A methionine on one of the target's helices marks this site: the starting nanobody hydrogen-bonds to its backbone through a tryptophan and touches it with a leucine. The target is an excisionase-family DNA binding domain-containing protein from Actinomycetes.

Target sequence: MTQMAQPARVLYAVTEAMAMLNLSRSQIYELIRSDRLLTVTVGRRRLVPAESITAYVARLVAEAGHGHAA

Starting nanobody: DVQLVESGGGSVQAGGSLRLSCAASGRTFSIWVMAWFRQAPGKEREFVVAIIRSGGLASYADSVKGRFTISVDNAKDTVYLQMNSLKPEDTAVYYCAAFILGSRSGKLYYYWGLGTQVTVSS

Predicted structure:
Amino acid sequence: MTQMAQPARVLYAVTEAMAMLNLSRSQIYELIRSDRLLTVTVGRRRLVPAESITAYVARLVAEAGHGHAA
Amino acid sequence: DVQLVESGGGSVQAGGSLRLSCAASGRTFSIWVMAWFRQAPGKEREFVVAIIRSGGLASYADSVKGRFTISVDNAKDTVYLQMNSLKPEDTAVYYCAAFILGSRSGKLYYYWGLGTQVTVSS
């Protein structure tokens, strides 16, 4: 992976989402099954929109960080 | 343990720009996500932006989309927040946060900086 300033990607493979989210395949599919990570199908491929990935992270981080002080 | 030091805060007129920095030190290789939060006087701390270090995807609060841009310099373990088109309502103490996901436990660990003041006057 190169550093920042890459062109924006809109869709990712499940394996890429696994790497970004540091989750196992089982964990990713549990999120998909429970509608906590939205996906789309293009042809025979299941793909994960960039916005699904960032929304999941934002939810985790916001909940952990709300109201907290060092 | 991770320590975070924010810098770049200050005073600026509405419409102006500031760039905040957050330098991380300690066990920085474990940091999964870097984020900025802010807290205005009398208000609760609110989420501003988070960036996943791997891949560089970021999520912004609606109130700052299009005006703020987060970036990361992994060689320096530093995250930046470019703040453009600043408004008086952006006035707050800005806090950097680092998030570590425990690989075996799945627990989310986090560390906070002490904050840097941003003041935007009319």
């Amino acid at each position: 992976m190169t550093q920042m300033a890459q062109p924006a990607r809109v869709l990712y493979a499940v394996t890429e989402a696994m790497a970004m989210l540091n989750l196992s395949r089982s964990q990713i599919y549990e999120l998909i099954r429970s509608d906590r990570l939205l996906t789309v199908t293009v042809g025979r491929r299941r793909l994960v929109p960039a916005e699904s990935i960032t929304a999941y992270v934002a939810r985790l981080v916001a909940e952990a960080g709300h109201g907290h002080a060092a | 343990d991770v320590q975070l030091v924010e810098s770049g805060g200050g005073s600026v007129q509405a419409g102006g720009s500031l760039r905040l920095s957050c330098a991380a030190s300690g066990r920085t290789f474990s940091i999964w996500v870097m984020a900025w939060f802010r807290q205005a006087p009398g208000k609760e701390r609110e989420f501003v932006v988070a960036i996943i270090r791997s891949g560089g995807l970021a999520s912004y609060a609606d109130s700052v989309k299009g005006r703020f841009t987060i970036s990361v310099d992994n060689a320096k373990d530093t995250v930046y927040l470019q703040m453009n088109s600043l408004k008086p309502e952006d006035t707050a103490v800005y806090y950097c946060a680092a998030f570590i996901l425990g690989s075996r436990s799945g627990k989310l660990y986090y560390y906070w900086g002490l904050g840097t003041q941003v003041t935007v006057s009319s």

Numbering runs sequentially along each chain and follows no antibody scheme. The structures are predictions, and every change in binding is a computer's estimate from those structures, with nothing measured.

The methionine is target M20, and the tryptophan is binder W32, which also lies against target L21, V57 and L60. Much of the remaining interface follows a target helix from A50 to H68. Each design is compared with the parent sequence, the best one so far.

## Design 1: L57Y

L57Y is predicted to be deleterious. In CDR2, the binder's leucine rests against target Y12, M20, A50, I53 and T54. With tyrosine, the complex cannot be modelled reliably, so we can only infer that a larger, rigid ring fits this mostly nonpolar patch poorly.

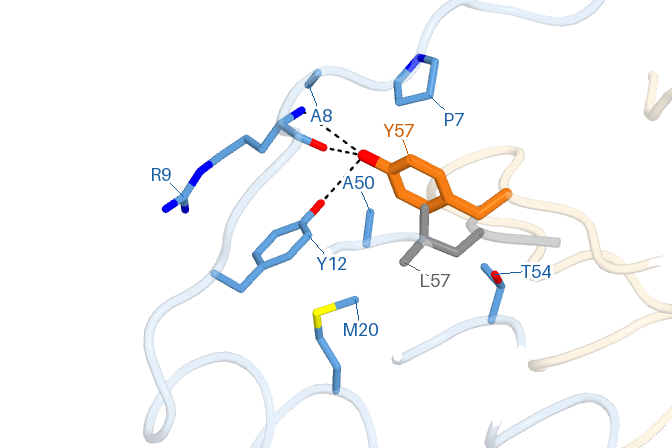
L57Y near target Y12, M20, A50 and T54, with the old side chain gray, the new one orange and target residues blue. In every panel, a dashed line is a polar contact in that particular model; the text counts only contacts that most of the models share.

## Design 2: W32L/L57K

W32L/L57K gives a large predicted loss. Leucine lacks the ring NH with which CDR1's W32 can bond to target M20, and lysine brings a charge to the patch that binder L57 covered. Either could be costly, but no dependable binding arrangement emerges to tell us which.

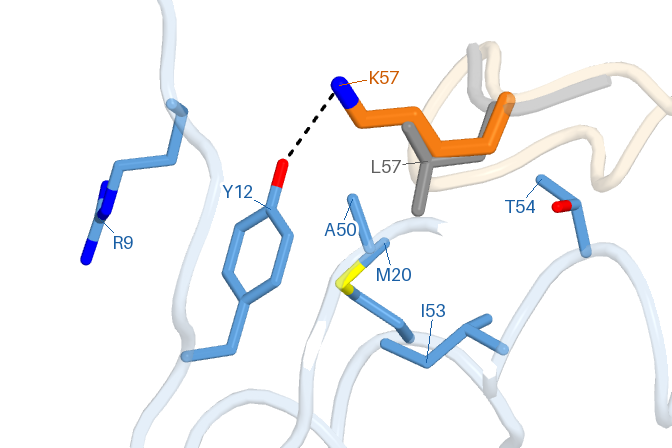
L57K beside target Y12, M20, I53 and T54.

## Design 3: S103P/Y110M

With S103P/Y110M, the modelled interface improves. Both mutations lie in CDR3. Position 103 makes no lasting target contact before or after, while M110 keeps the tyrosine's contacts with target A64 and H68. Binder L101 also gains a contact with target N22. Proline may stiffen the loop, or flexible methionine may fit the helix better, but their effects cannot be separated. This becomes the parent sequence.

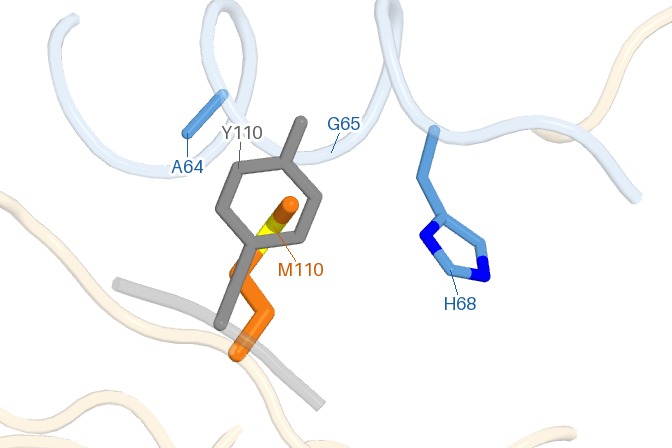
Y110M beside target A64, G65 and H68.

## Design 4: R104G

R104G is predicted to be neutral. Neither residue at this CDR3 position engages the target consistently, which probably explains why losing a long, charged side chain matters so little. The parent sequence stays.

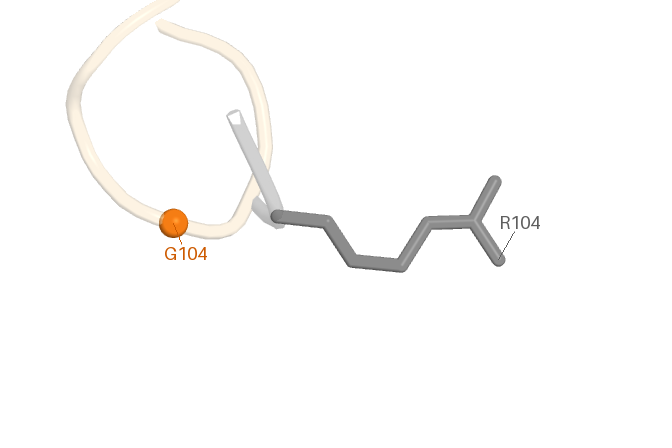
R104G, with no target residue near enough to draw.

## Design 5: G55V/S59Q/R104G

The predicted effect of G55V/S59Q/R104G is positive. In CDR2, V55 reaches target M20 where glycine had no regular contact. Binder S59 merely touched target T54, whereas the longer Q59 hydrogen-bonds to it and extends along target A55 and A58. Binder E44 also gains a hydrogen bond to target H66.

Since R104G alone was neutral, the CDR2 pair is the likelier source of the gain. All three mutations enter the parent sequence.

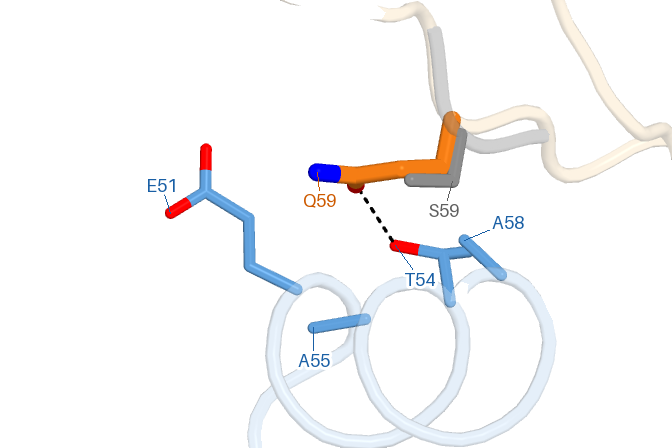
S59Q beside target T54, A55 and A58.

## Design 6: V55T/L101R/M110Y

V55T/L101R/M110Y is predicted to weaken binding. The three binder positions keep their respective partners, target M20, N22 and A64, but the bond from binder E44 to target H66 disappears. Threonine is more polar than valine and may suit methionine less well, though the contacts single out no mutation.

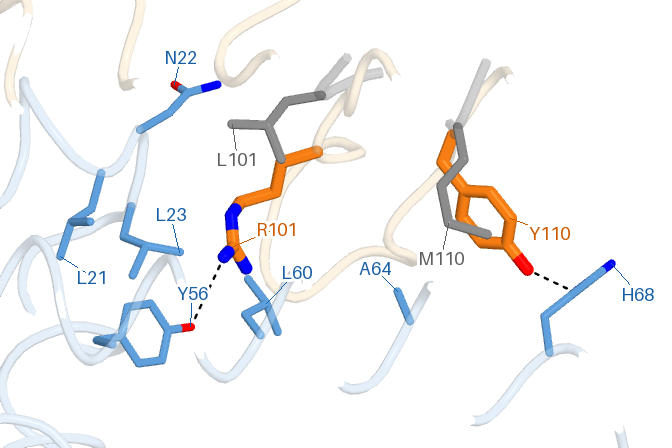
L101R and M110Y with target N22, Y56, A64 and H68.

## Design 7: W32Q/A58E/L108F

For W32Q/A58E/L108F, the predicted effect is strongly negative. The binder loses its large W32 ring, gains a charge where its A58 only grazed target T54, and carries a bulkier residue where CDR3's L108 met target L60. The resulting structure is too uncertain to interpret, although losing the tryptophan's broad nonpolar face is a plausible cost.

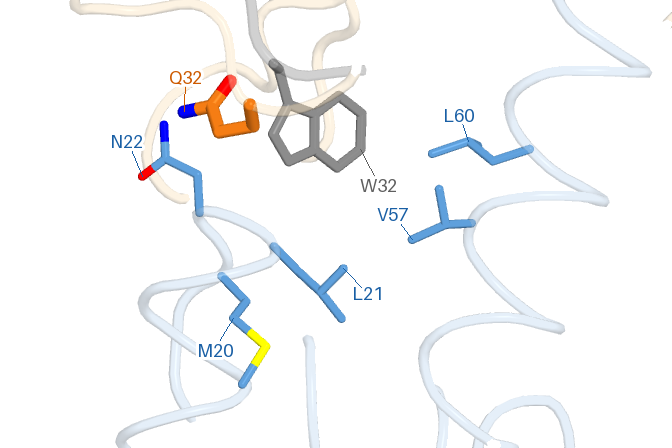
W32Q near target M20, L21, V57 and L60.

## Design 8: A35L/F99I/L108I

A35L/F99I/L108I brings a large predicted loss. In the parent sequence, binder F99 lies against target V61, A35 just brushes the same valine, and L108 meets target L60. The variant has no trustworthy placement on the target. All the replacements are hydrophobic, which suggests that shape matters here as well as nonpolar character.

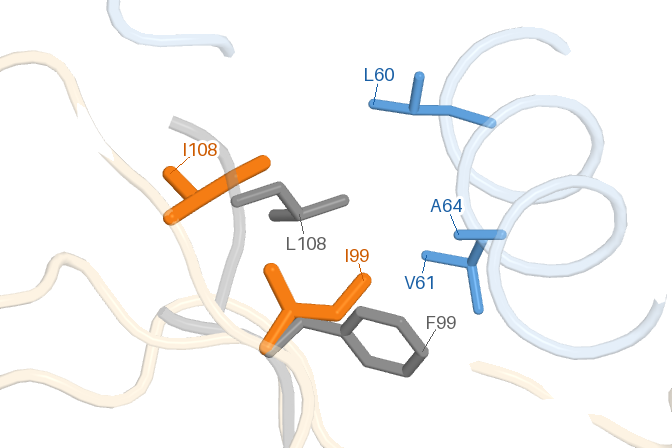
L108I and F99I near target L60, V61 and A64, with the variant overlaid on the earlier design's pose.

## Design 9: V33Y

With V33Y, the modelled interface deteriorates sharply. The CDR1 valine touches target V57, and tyrosine reaches V61 as well. However, the binder repositions, and while its M110 picks up target G65, its W32 loses target L60. The ring probably needs more room than this spot offers.

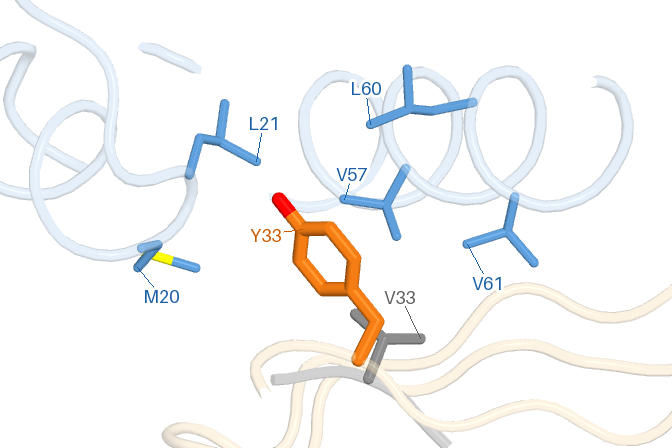
V33Y beside target V57, L60 and V61.

## Design 10: L108I/M110Y

L108I/M110Y is predicted to be deleterious. Binder I108 still meets target L60 and Y110 still meets target A64, but binder W32 loses target L21. Moving the branch point at 108 or restoring the ring at 110 may subtly alter how the loops sit.

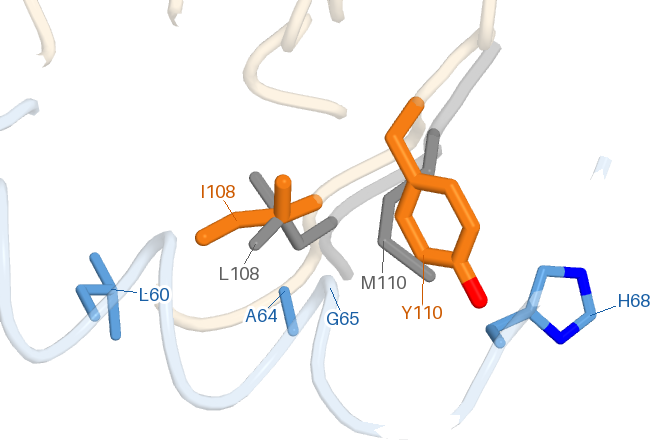
M110Y and L108I beside target L60, A64 and H68.

## Design 11: I52P/L57Y

I52P/L57Y is predicted to weaken binding greatly. In CDR2, P52 keeps the isoleucine's contact with target V57 and adds T54, while Y57 loses the leucine's contact with target Y12. The binder settles differently, separating its F47 from target V61 and its V55 from target M20. L57Y was already unfavorable alone, and proline may further distort the loop.

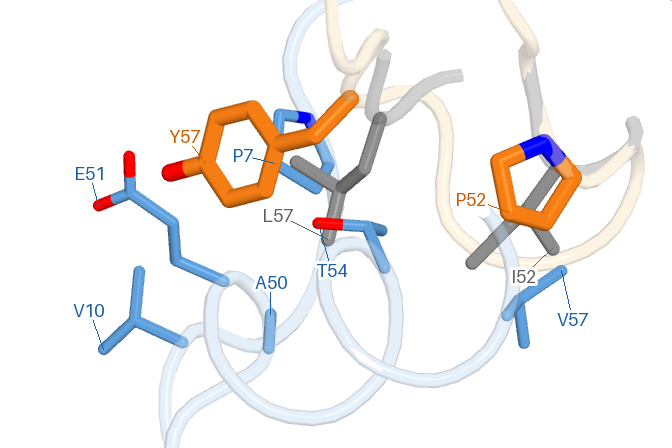
L57Y and I52P near target A50, T54 and V57, with the old binder overlaid on the new pose.

## Design 12: V33F

V33F yields a predicted loss. Phenylalanine keeps target V57 and adds L21 and V61, and other contacts appear, including binder W32 with target N22. Yet W32 gives up target V57 and L60. Both rings tried at position 33 cost the tryptophan its L60 contact, so crowding a neighbor appears to outweigh touching more of the target.

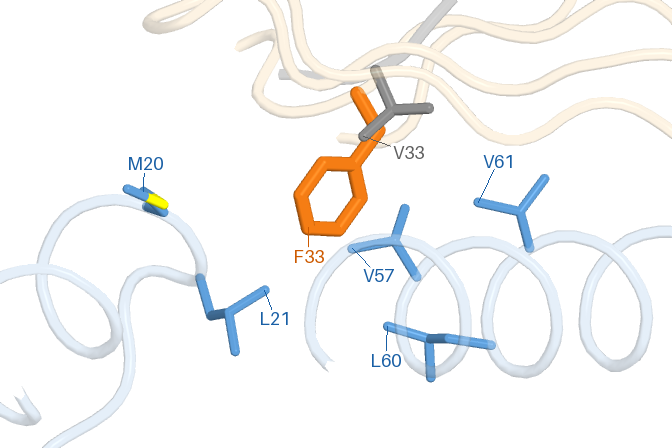
V33F beside target L21, V57 and V61.

## Design 13: I52F/F99S

The predicted effect of I52F/F99S is large and negative. Binder F52 still touches target V57, but the small, polar S99 no longer holds target V61. The binder moves, and its W32 loses the bond to target M20 along with L21 and L60. Extra bulk at 52, a gap at 99, or both could be responsible.

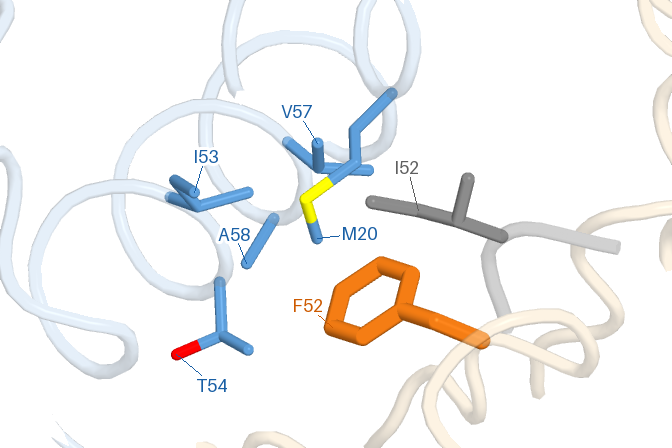
I52F near target I53, T54 and V57.

## Design 14: Q59S/L101R/M110Y

With Q59S/L101R/M110Y, the modelled interface deteriorates. Binder R101 forms hydrogen bonds with target L21, N22 and Y56, and Y110 adds target H68. Against that, S59 loses the glutamine's bond to target T54 and its reach to A55 and A58. The binder also changes position, and its E44 lets go of target H66. These losses seem to outweigh the new bonds.

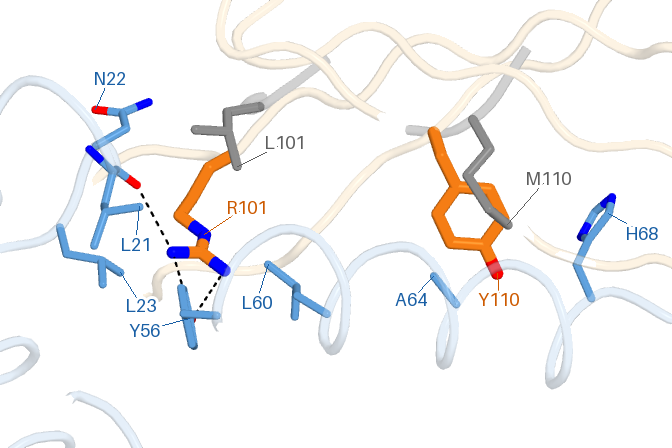
L101R and M110Y with target L21, N22, Y56, A64 and H68.

## Design 15: L101R

L101R alone is predicted to strengthen binding. The binder's leucine touched only target N22. Arginine lies along target N22 and L23 and hydrogen-bonds to Y56 and the L21 backbone, while its own backbone bonds to N22. Its length and hydrogen-bond donors appear well suited to this polar spot where a helix ends.

This suggests that the accompanying mutations, which both times included M110Y, drove the losses in designs 6 and 14. R101 joins the parent sequence.

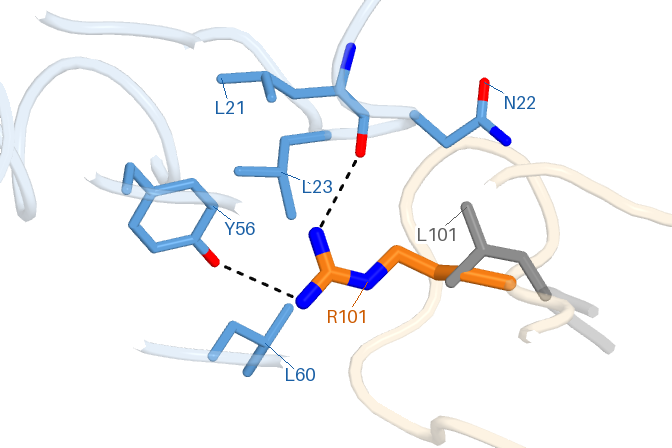
L101R beside target L21, N22, L23 and Y56.

## Design 16: G56D/R101K/S105K

G56D/R101K/S105K is predicted to be strongly deleterious. Binder K101 retains the positive charge and a contact with target N22, but none of the arginine's hydrogen bonds. Binder position 56 still has no persistent target contact, and 105 still only skims target Q27. The lost bonds are the most visible explanation, though replacing a loop glycine could also strain CDR2.

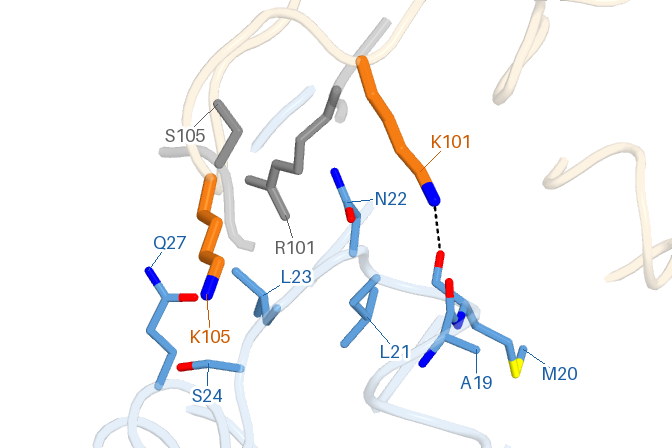
R101K and S105K near target L21, N22, L23 and Q27.

## Design 17: I52D

I52D produces a large predicted loss. Aspartate still touches target V57, but a charge against valine is probably a poor substitute for nonpolar packing. The binder reorients: its W32 loses target L21 and the M20 bond, and its V33 trades target V57 for V61. New contacts from binder M34 to target M1 and M4 do not compensate.

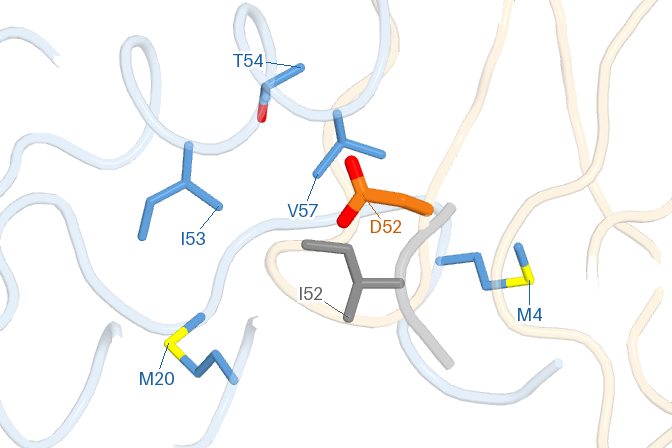
I52D near target M20, I53, T54 and V57.

## What the predictions favor

The best sequence is design 15, carrying G55V/S59Q/L101R/S103P/R104G/Y110M. Its interface is modelled with confidence and represents a large predicted gain over the start.

Final nanobody: DVQLVESGGGSVQAGGSLRLSCAASGRTFSIWVMAWFRQAPGKEREFVVAIIRSVGLAQYADSVKGRFTISVDNAKDTVYLQMNSLKPEDTAVYYCAAFIRGPGSGKLYMYWGLGTQVTVSS

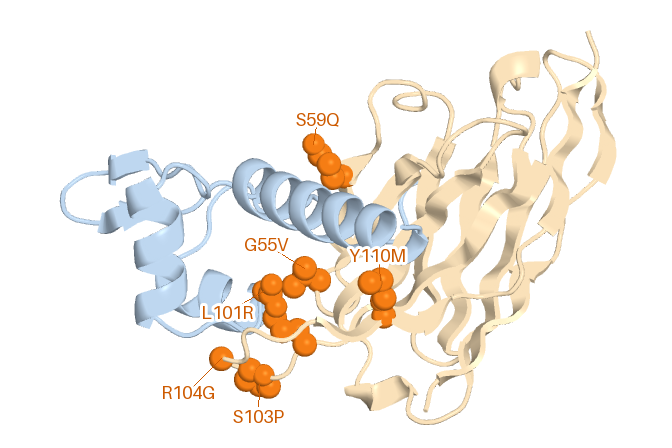
The final complex, with the target pale blue, the binder pale orange and side chains that differ from the start as orange spheres.

The predictions favor close nonpolar packing around target L21, V57, L60 and V61. The binder supplies it with tryptophan at 32, which also bonds to the M20 backbone, a small valine at 33, isoleucine at 52, phenylalanine at 99 and leucine at 108. The evidence for 32, 99 and 108 comes only from combined mutations. Framework residues F37, F47 and W112 cover the helix from target A58 to H68, but were never varied.

Around this core, the clearest preference is for binder R101, hydrogen-bonding to target L21, N22 and Y56. Binder L57 suits target Y12 and T54. With less certainty about their separate contributions, the predictions also favor binder V55 against target M20, Q59 bonding to target T54, and M110 against target A64 and H68.

They argue against aromatic rings at binder positions 33 and 57, a negative charge at 52, and any added contact that comes at the price of dislodging W32.